User: The target is a bacterial restriction endonuclease subunit R.

Target sequence: MAFGNFKSGEDVAAAYQISVAVDSFLQPIAFPVDERFESELAFALKNIAVRMSEASICEFLIAPVLKTVWKPYSESLLIWSHIPLGAKAPLVGTPDYFFTRRSPLGLIPNQPYVLVVEAKKDDFEAGWGQCLAAMLAAQNMNDHPTRTIYGCVSNGSLWQFGKLEGRSFTREIREYVLSDLPDLFAAWNYVFAQAKEQALAPAA

Starting minibinder: DDFLEEAFRGLSPKETIRVAAVLLRRHLRRARRSGNARTRRRLRDVRDILRRVFREQGIPFDEFQALAEALAAA

The two are predicted to dock like this:
């Protein structure tokens, strides 16, 4: 069974006895928005059908945001794009992006896994089904179950965040939007700072 | 504010309403908290852009704005 077989975050939560809450946990940290980034993104939005497919959304909207805010964390975290994740069905699949601690070789993903990002064109319920399943798979591959896994579901314009701590999943009550880049970058800067902390925390 | 308007390009009416609600409520709260001319001017600019976006998609703006203001006050 693949991550895509889960139809909602509630389905995953029921199947794996995860408690679900909605709360405020993001503490955004200001991150500068470069004028060149804005103009290049505006150019793409104007001149490319960036929302034609999930792959286009990933390439033209999600990846540019992730790479820009992740870059200061690159000595601690690695980004993996469209790489298989999971050890055992049904918690297997290929998330659009996930992040691990940087390893000396950097040739294959290795624990700790700390963040999963899933692109969806319009079905955010299915998006959270896939994302939470992938977050749980990542948690199961880590050295201990107490490492927090962060998650995001986005269509490139609307960005929703969550975290999995043990068997507790919290959805961030605030949503973020591409049209407010300083706010979105600050949310991502917080998430990457937290993911770095989880990646560098000692094993239990 | 070419980027803000361009960020709505290609969204469905439902997605436009949802994204606009997040954006407008954030700016309403910023303007209420600060009360300064800069944040009020930015709120006005955002409203003008959203009104244009909604008109191009045939979405009623005034009802949306009233709802967003009610929710931002809560």
């Amino acid at each position: 069974m693949a991550f895509g077989n889960f139809k909602s975050g509630e389905d995953v939560a029921a199947a794996y006895q995860i408690s679900v809450a909605v709360d405020s946990f993001l503490q955004p940290i200001a991150f500068p928005v470069d004028e060149r980034f804005e103009s290049e993104l505006a150019f793409a939005l104007k001149n490319i059908a960036v929302r034609m497919s999930e792959a286009s959304i990933c390439e033209f909207l999600i990846a540019p945001v992730l790479k820009t805010v992740w870059k200061p964390y690159s000595e601690s975290l690695l980004i993996w794009s469209h790489i298989p994740l999971g050890a055992k069905a049904p918690l297997v699949g290929t998330p659009d992006y996930f992040f691990t601690r940087r390893s000396p070789l950097g040739l294959i993903p290795n624990q700790p896994y700390v963040l999963v990002v899933e692109a969806k064109k319009d079905d955010f319920e299915a998006g959270w089904g896939q994302c939470l399943a992938a977050m749980l798979a990542a948690q199961n591959m880590n050295d201990h179950p107490t490492r927090t896994i962060y998650g995001c579901v986005s269509n490139g314009s609307l960005w929703q965040f969550g975290k999995l701590e043990g068997r507790s999943f919290t959805r961030e009550i605030r949503e973020y939007v591409l049209s407010d880049l300083p706010d979105l970058f600050a949310a991502w800067n917080y998430v990457f700072a937290q993911a770095k902390e989880q990646a560098l925390a000692p094993a239990a | 504010d070419d980027f803000l308007e361009e960020a709505f390009r290609g969204l469905s009416p439902k997605e436009t309403i949802r994204v606009a609600a997040v954006l407008l409520r954030r700016h309403l709260r910023r303007a209420r908290r600060s009360g300064n001319a800069r944040t009020r001017r930015r709120l006005r600019d955002v409203r003008d852009i959203l009104r244009r976006v909604f008109r191009e998609q045939g979405i009623p703006f005034d009802e949306f704005q009233a709802l967003a203001e009610a929710l931002a006050a809560a």

All structures and binding outcomes here are computational predictions, and none comes from an assay.

In the first round, what does p.Leu23Phe do to the binder?

Advisor: It ranks lower, so the starting design remains the incumbent, the best so far. Leu23, in the binder's second helix, rests against target Val177 and Asp180. Phenylalanine keeps both and adds target Ser179, which binder Leu4 and Phe8 now also touch. These gains do not explain the drop, though the rigid ring may fit less comfortably than leucine.

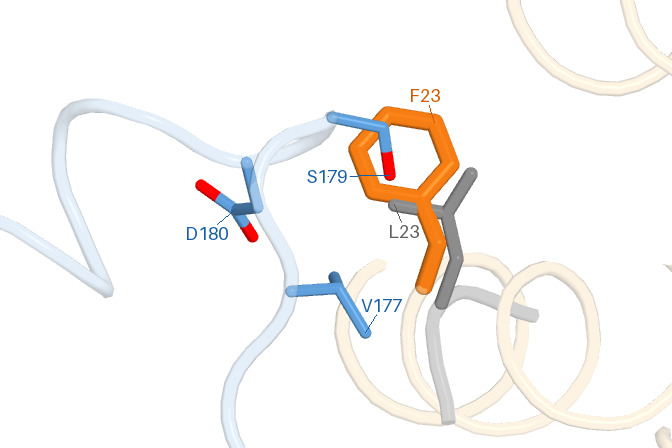
The p.Leu23Phe site with target Val177, Ser179 and Asp180, showing the old side chain in gray, the new one in orange and target residues in blue. Dashes in these pictures mark polar contacts in a single prediction; the text counts only contacts that most of the models share.

User: What about p.Val19Ile, on the same helix?

Advisor: Computed binding is about the same, and the incumbent keeps valine. Binder Val19 touches target Val177, while the longer isoleucine also reaches target Ser157 and Leu158. There seems to be room for an extra methyl group, but no clear reward.

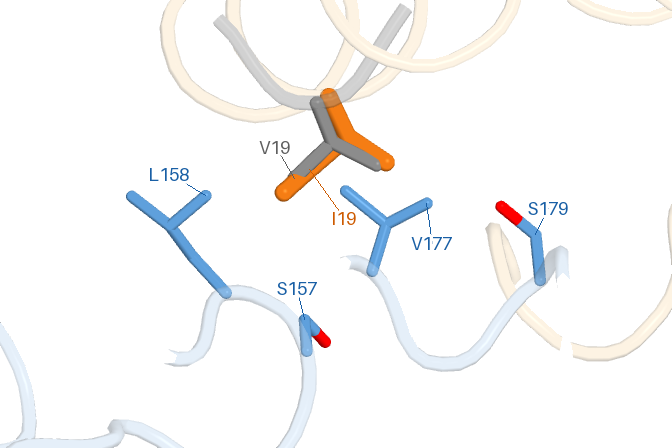
The p.Val19Ile site with target Ser157, Leu158, Val177 and Ser179.

User: How does p.Leu11Ile fare?

Advisor: It is predicted to be harmless, but brings no gain and is not kept. Leu11, in the loop between the binder's first two helices, lies against target Arg51. Isoleucine does too, suggesting that this contact tolerates a change in branching.

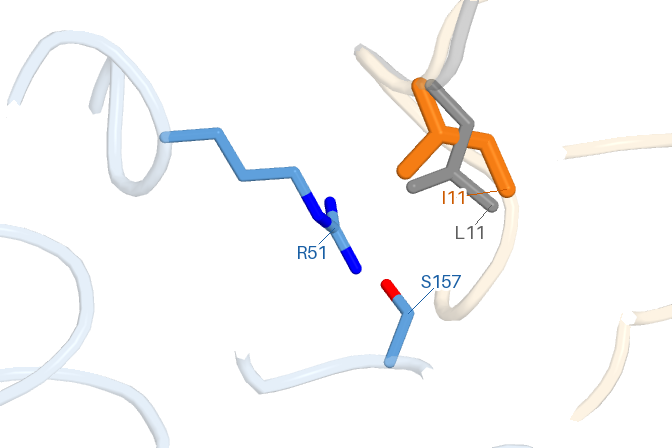
The p.Leu11Ile site with target Arg51 and Ser157.

User: What happens with p.Ala7Leu?

Advisor: Computed binding goes down sharply, so alanine stays. Ala7, in the binder's first helix, sits against target Ser179 and makes a backbone hydrogen bond to target Arg51. Leucine retains these and reaches target Leu45 and Leu178. Elsewhere, however, binder Phe3 loses target Leu178, binder Arg9 stops leaning on target Lys46, and binder Arg30 loses its salt bridge to target Asp183. The added bulk may wedge the surfaces apart.

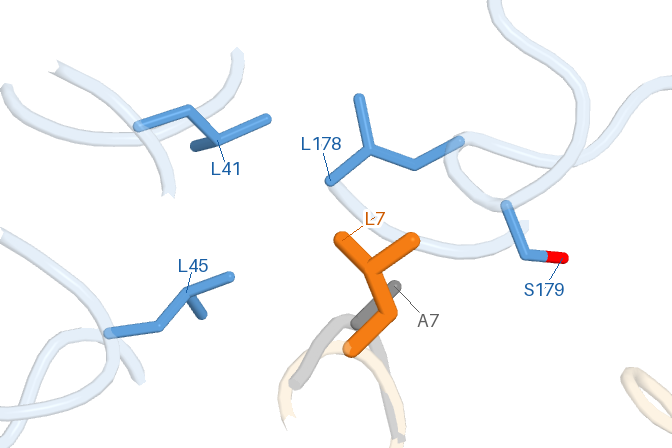
The p.Ala7Leu site with target Leu41, Leu45, Leu178 and Ser179.

User: And p.Phe3Val?

Advisor: This mutation is predicted to impair binding and is dropped. Phe3, in the binder's first helix, nestles among target Glu38, Leu41, Ala42, Leu178 and Leu181. Valine keeps all but Leu178. It is still hydrophobic, but probably too short to fill this largely nonpolar patch.

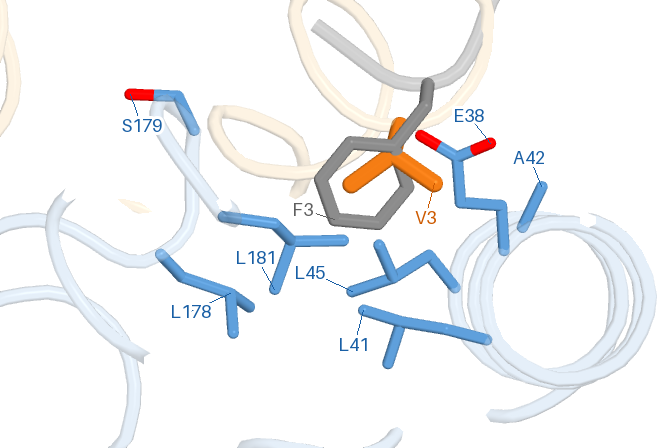
The p.Phe3Val site with target Glu38, Leu41, Ala42, Leu45, Leu178, Ser179 and Leu181.

User: What does p.Glu15Arg do?

Advisor: It ranks far lower, and the incumbent stands. Glu15, in the binder's second helix, only grazes target Lys121, Asp122 and Asn155. The arginine variant cannot be placed reliably on the target, so its contacts are unknown. Replacing a negative charge with a longer, positive side chain near target Lys121 could cause repulsion or crowding, but that is conjecture.

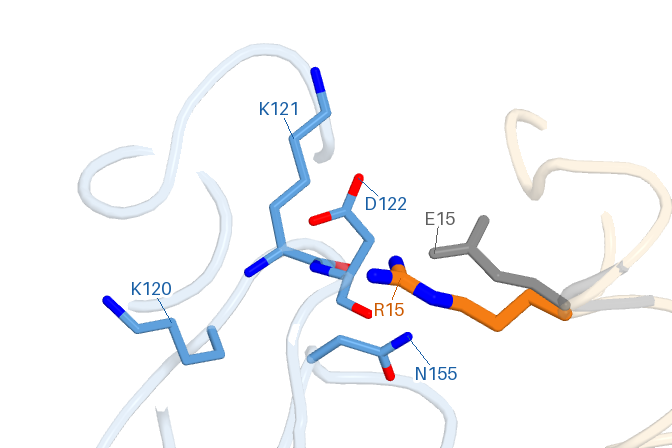
The p.Glu15Arg variant laid onto the earlier design's pose, with target Lys120, Lys121, Asp122 and Asn155.

User: Back in the loop, how does p.Leu11Thr compare?

Advisor: It ranks about level with the incumbent, which keeps leucine. Threonine preserves the contact with target Arg51, while binder Val19 gains target Ser157 and binder Glu6 loses target Lys46. Apparently a smaller, more polar side chain can serve here too.

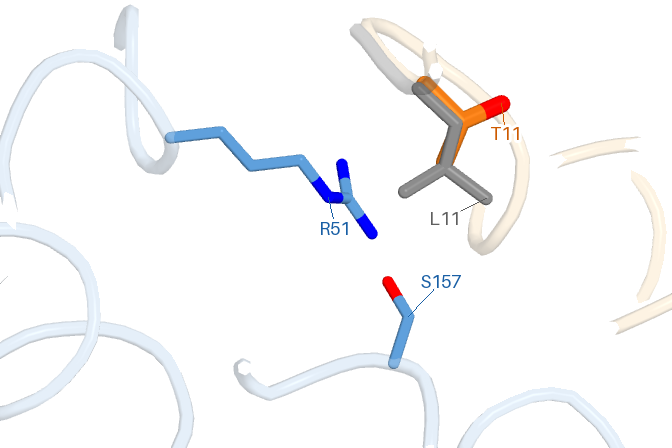
The p.Leu11Thr site with target Arg51 and Ser157.

User: What is the prediction for p.Arg26Pro?

Advisor: Computed binding goes down, so arginine is retained. Arg26, in the binder's second helix, forms a salt bridge with target Asp183 and a hydrogen bond to the backbone of target Glu175, despite the like charge of target Arg174 nearby. Proline makes neither and merely brushes Arg174. Binder Arg30 also loses its bridge to target Asp180.

New contacts from binder Leu4 to target Ser179 and binder Val22 to target Tyr176 do not compensate. The lost polar bonds and proline's tendency to disrupt helices may both contribute.

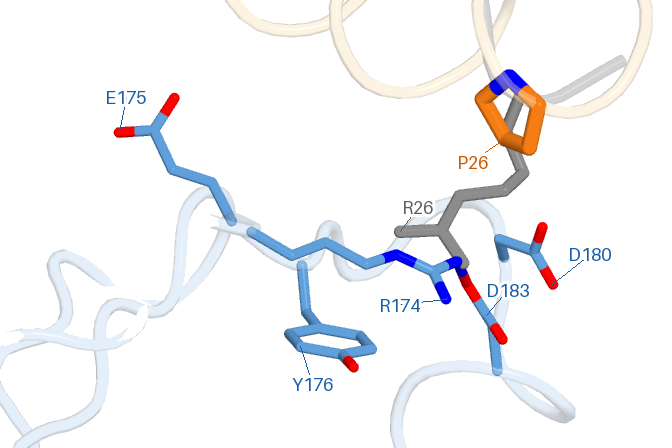
The p.Arg26Pro site with target Arg174, Glu175, Tyr176, Asp180 and Asp183.

User: And p.Arg30Tyr, a turn further along that helix?

Advisor: It is predicted to be harmful and is set aside. Binder Arg30 forms salt bridges with target Asp180 and Asp183, whereas tyrosine finds no lasting partner. Although binder Leu4 gains target Ser179, a neutral ring seems a poor substitute for a positive charge beside these acidic residues.

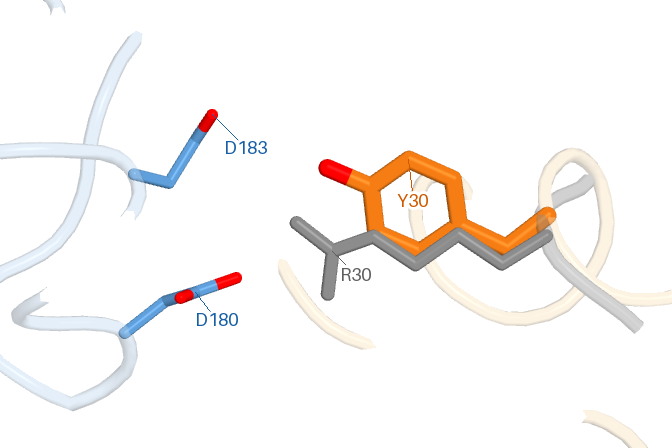
The p.Arg30Tyr site with target Asp180 and Asp183.

User: How does p.Phe3His turn out?

Advisor: The variant ranks far lower, and phenylalanine stays. Of the target patch around binder Phe3, histidine touches only Ala42. Binder Leu23 also loses target Val177, and binder Arg30 its bridge to target Asp183, although binder Leu4 gains target Ser179 and binder Arg9 hydrogen-bonds to the backbone of target Lys46. Since valine costs less, nonpolar character probably matters more among these target leucines than a ring does.

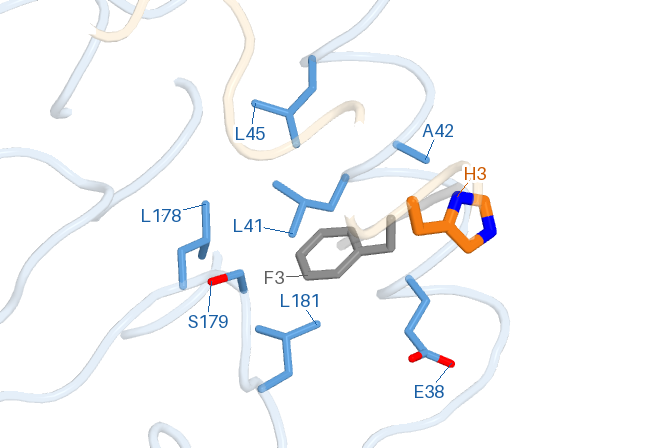
The p.Phe3His site with target Glu38, Leu41, Ala42, Leu45, Leu178, Ser179 and Leu181.

User: What about p.Arg18His?

Advisor: It is predicted to improve binding, and this variant becomes the incumbent. Arg18, in the binder's second helix, lies against target Leu158 and forms a salt bridge with target Glu175. Histidine keeps the Leu158 contact and makes a hydrogen bond to Glu175 instead. The compact ring may serve both partners with less flexibility to give up, though the contacts alone do not settle the reason.

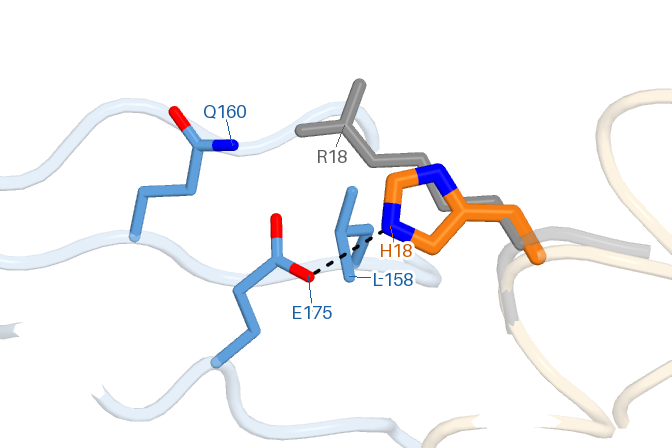
The p.Arg18His site with target Leu158, Gln160 and Glu175.

User: With binder His18 in place, what does p.Leu4Met do?

Advisor: Computed binding goes up, so the new incumbent carries both Met4 and His18. Leu4, in the binder's first helix, only skims target Ser179, whereas methionine settles against it. Binder Phe3 also gains target Leu45, binder Phe8 meets target Ser179, and binder His27 hydrogen-bonds to target Asp180. The unbranched, flexible side chain may let both helices seat more closely.

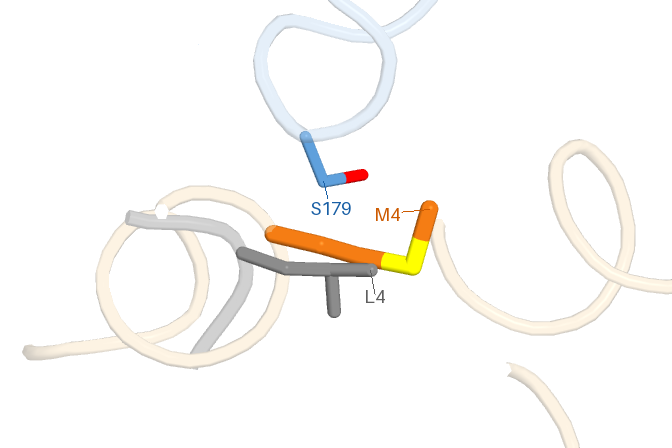
The p.Leu4Met site with target Ser179.

User: How does the round with p.Glu56Ala go?

Advisor: Computed binding is essentially unchanged, and the mutation is not carried forward. Position 56 lies in the binder's third helix, where neither glutamate nor alanine makes a persistent contact with the target, which probably explains the indifference.

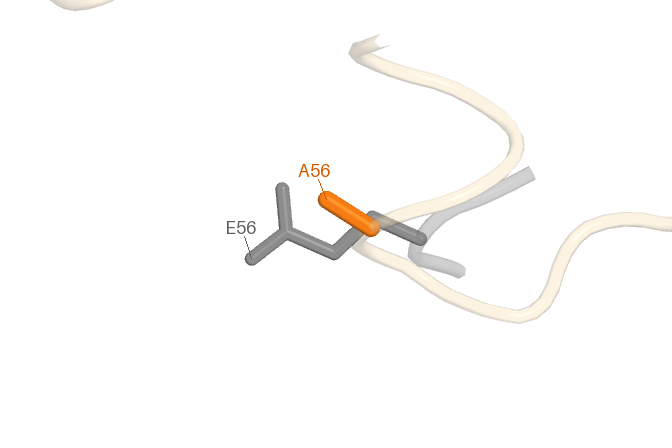
The p.Glu56Ala site, with no target residue close enough to be drawn.

User: What comes of p.Met4Lys?

Advisor: It is predicted to impair binding severely, so methionine stays. Where binder Met4 rests against target Ser179, lysine makes only glancing contact with target Ser179 and Asp180. Binder Phe3 and Glu6 both lose target Leu45, and binder His27 loses its hydrogen bond to target Asp180. Lysine is also long and unbranched, so its charge, which is costly to shield from water, is the likely problem.

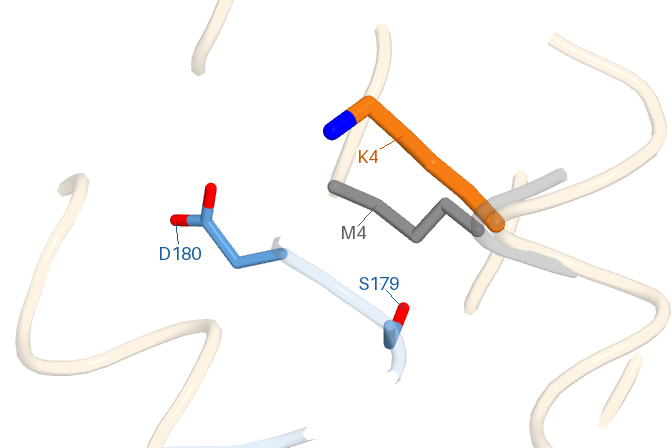
The p.Met4Lys site with target Ser179 and Asp180.

User: And p.Leu11Phe?

Advisor: It ranks far below the incumbent and is discarded. Phenylalanine keeps the binder loop's contact with target Arg51 and adds target Ser157, while binder Ala7 loses target Leu178. These modest shifts hardly explain so large a drop. Since isoleucine and threonine are tolerated in earlier rounds, the ring may simply be too bulky.

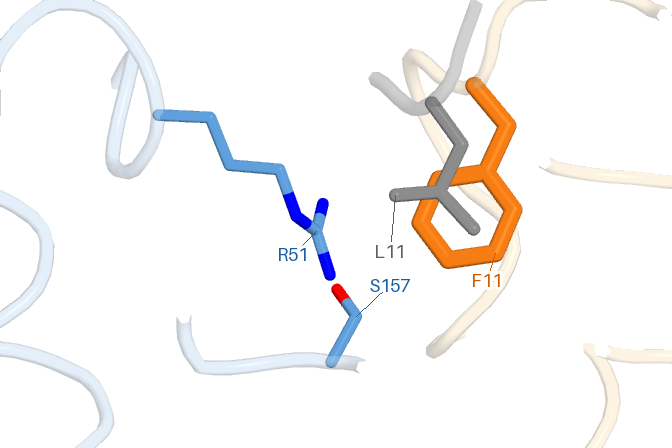
The p.Leu11Phe site with target Arg51 and Ser157.

User: Which design is best overall?

Advisor: The design with p.Leu4Met + p.Arg18His, which ranks higher than the start and has a confidently predicted interface.

Its sequence: DDFMEEAFRGLSPKETIHVAAVLLRRHLRRARRSGNARTRRRLRDVRDILRRVFREQGIPFDEFQALAEALAAA

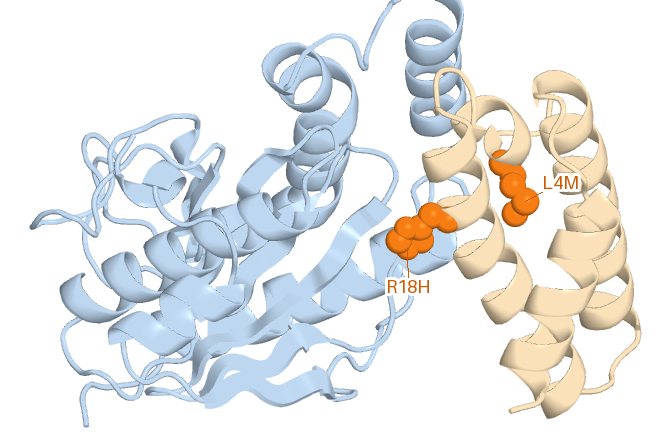
The whole final complex, with the target in pale blue, the binder in pale orange and the side chains changed by p.Leu4Met + p.Arg18His as orange spheres.

User: What does this target want from a binder?

Advisor: On the binder's first helix, the predictions favor a large nonpolar side chain, Phe3, against target Leu41, Ala42, Leu45, Leu178 and Leu181. Beside it they favor flexible, uncharged Met4 against target Ser179, and small Ala7 where the backbone bonds to target Arg51. In the binder's loop, leucine, isoleucine or threonine at position 11 serves about equally against that arginine.

On the second helix, they favor His18 against target Leu158 and Glu175, and aliphatic side chains at binder positions 19 and 23 around target Val177. Arginine is preferred over the replacements tried at binder positions 26 and 30, near target Asp180 and Asp183, although only Arg26 retains a salt bridge in the final model.

In the binder, the predictions argue against bulk at position 7, phenylalanine at 11 or 23, a smaller or polar residue at 3, positive charge at 4 or 15, proline at 26 and tyrosine at 30. Added contacts alone do not ensure better computed binding.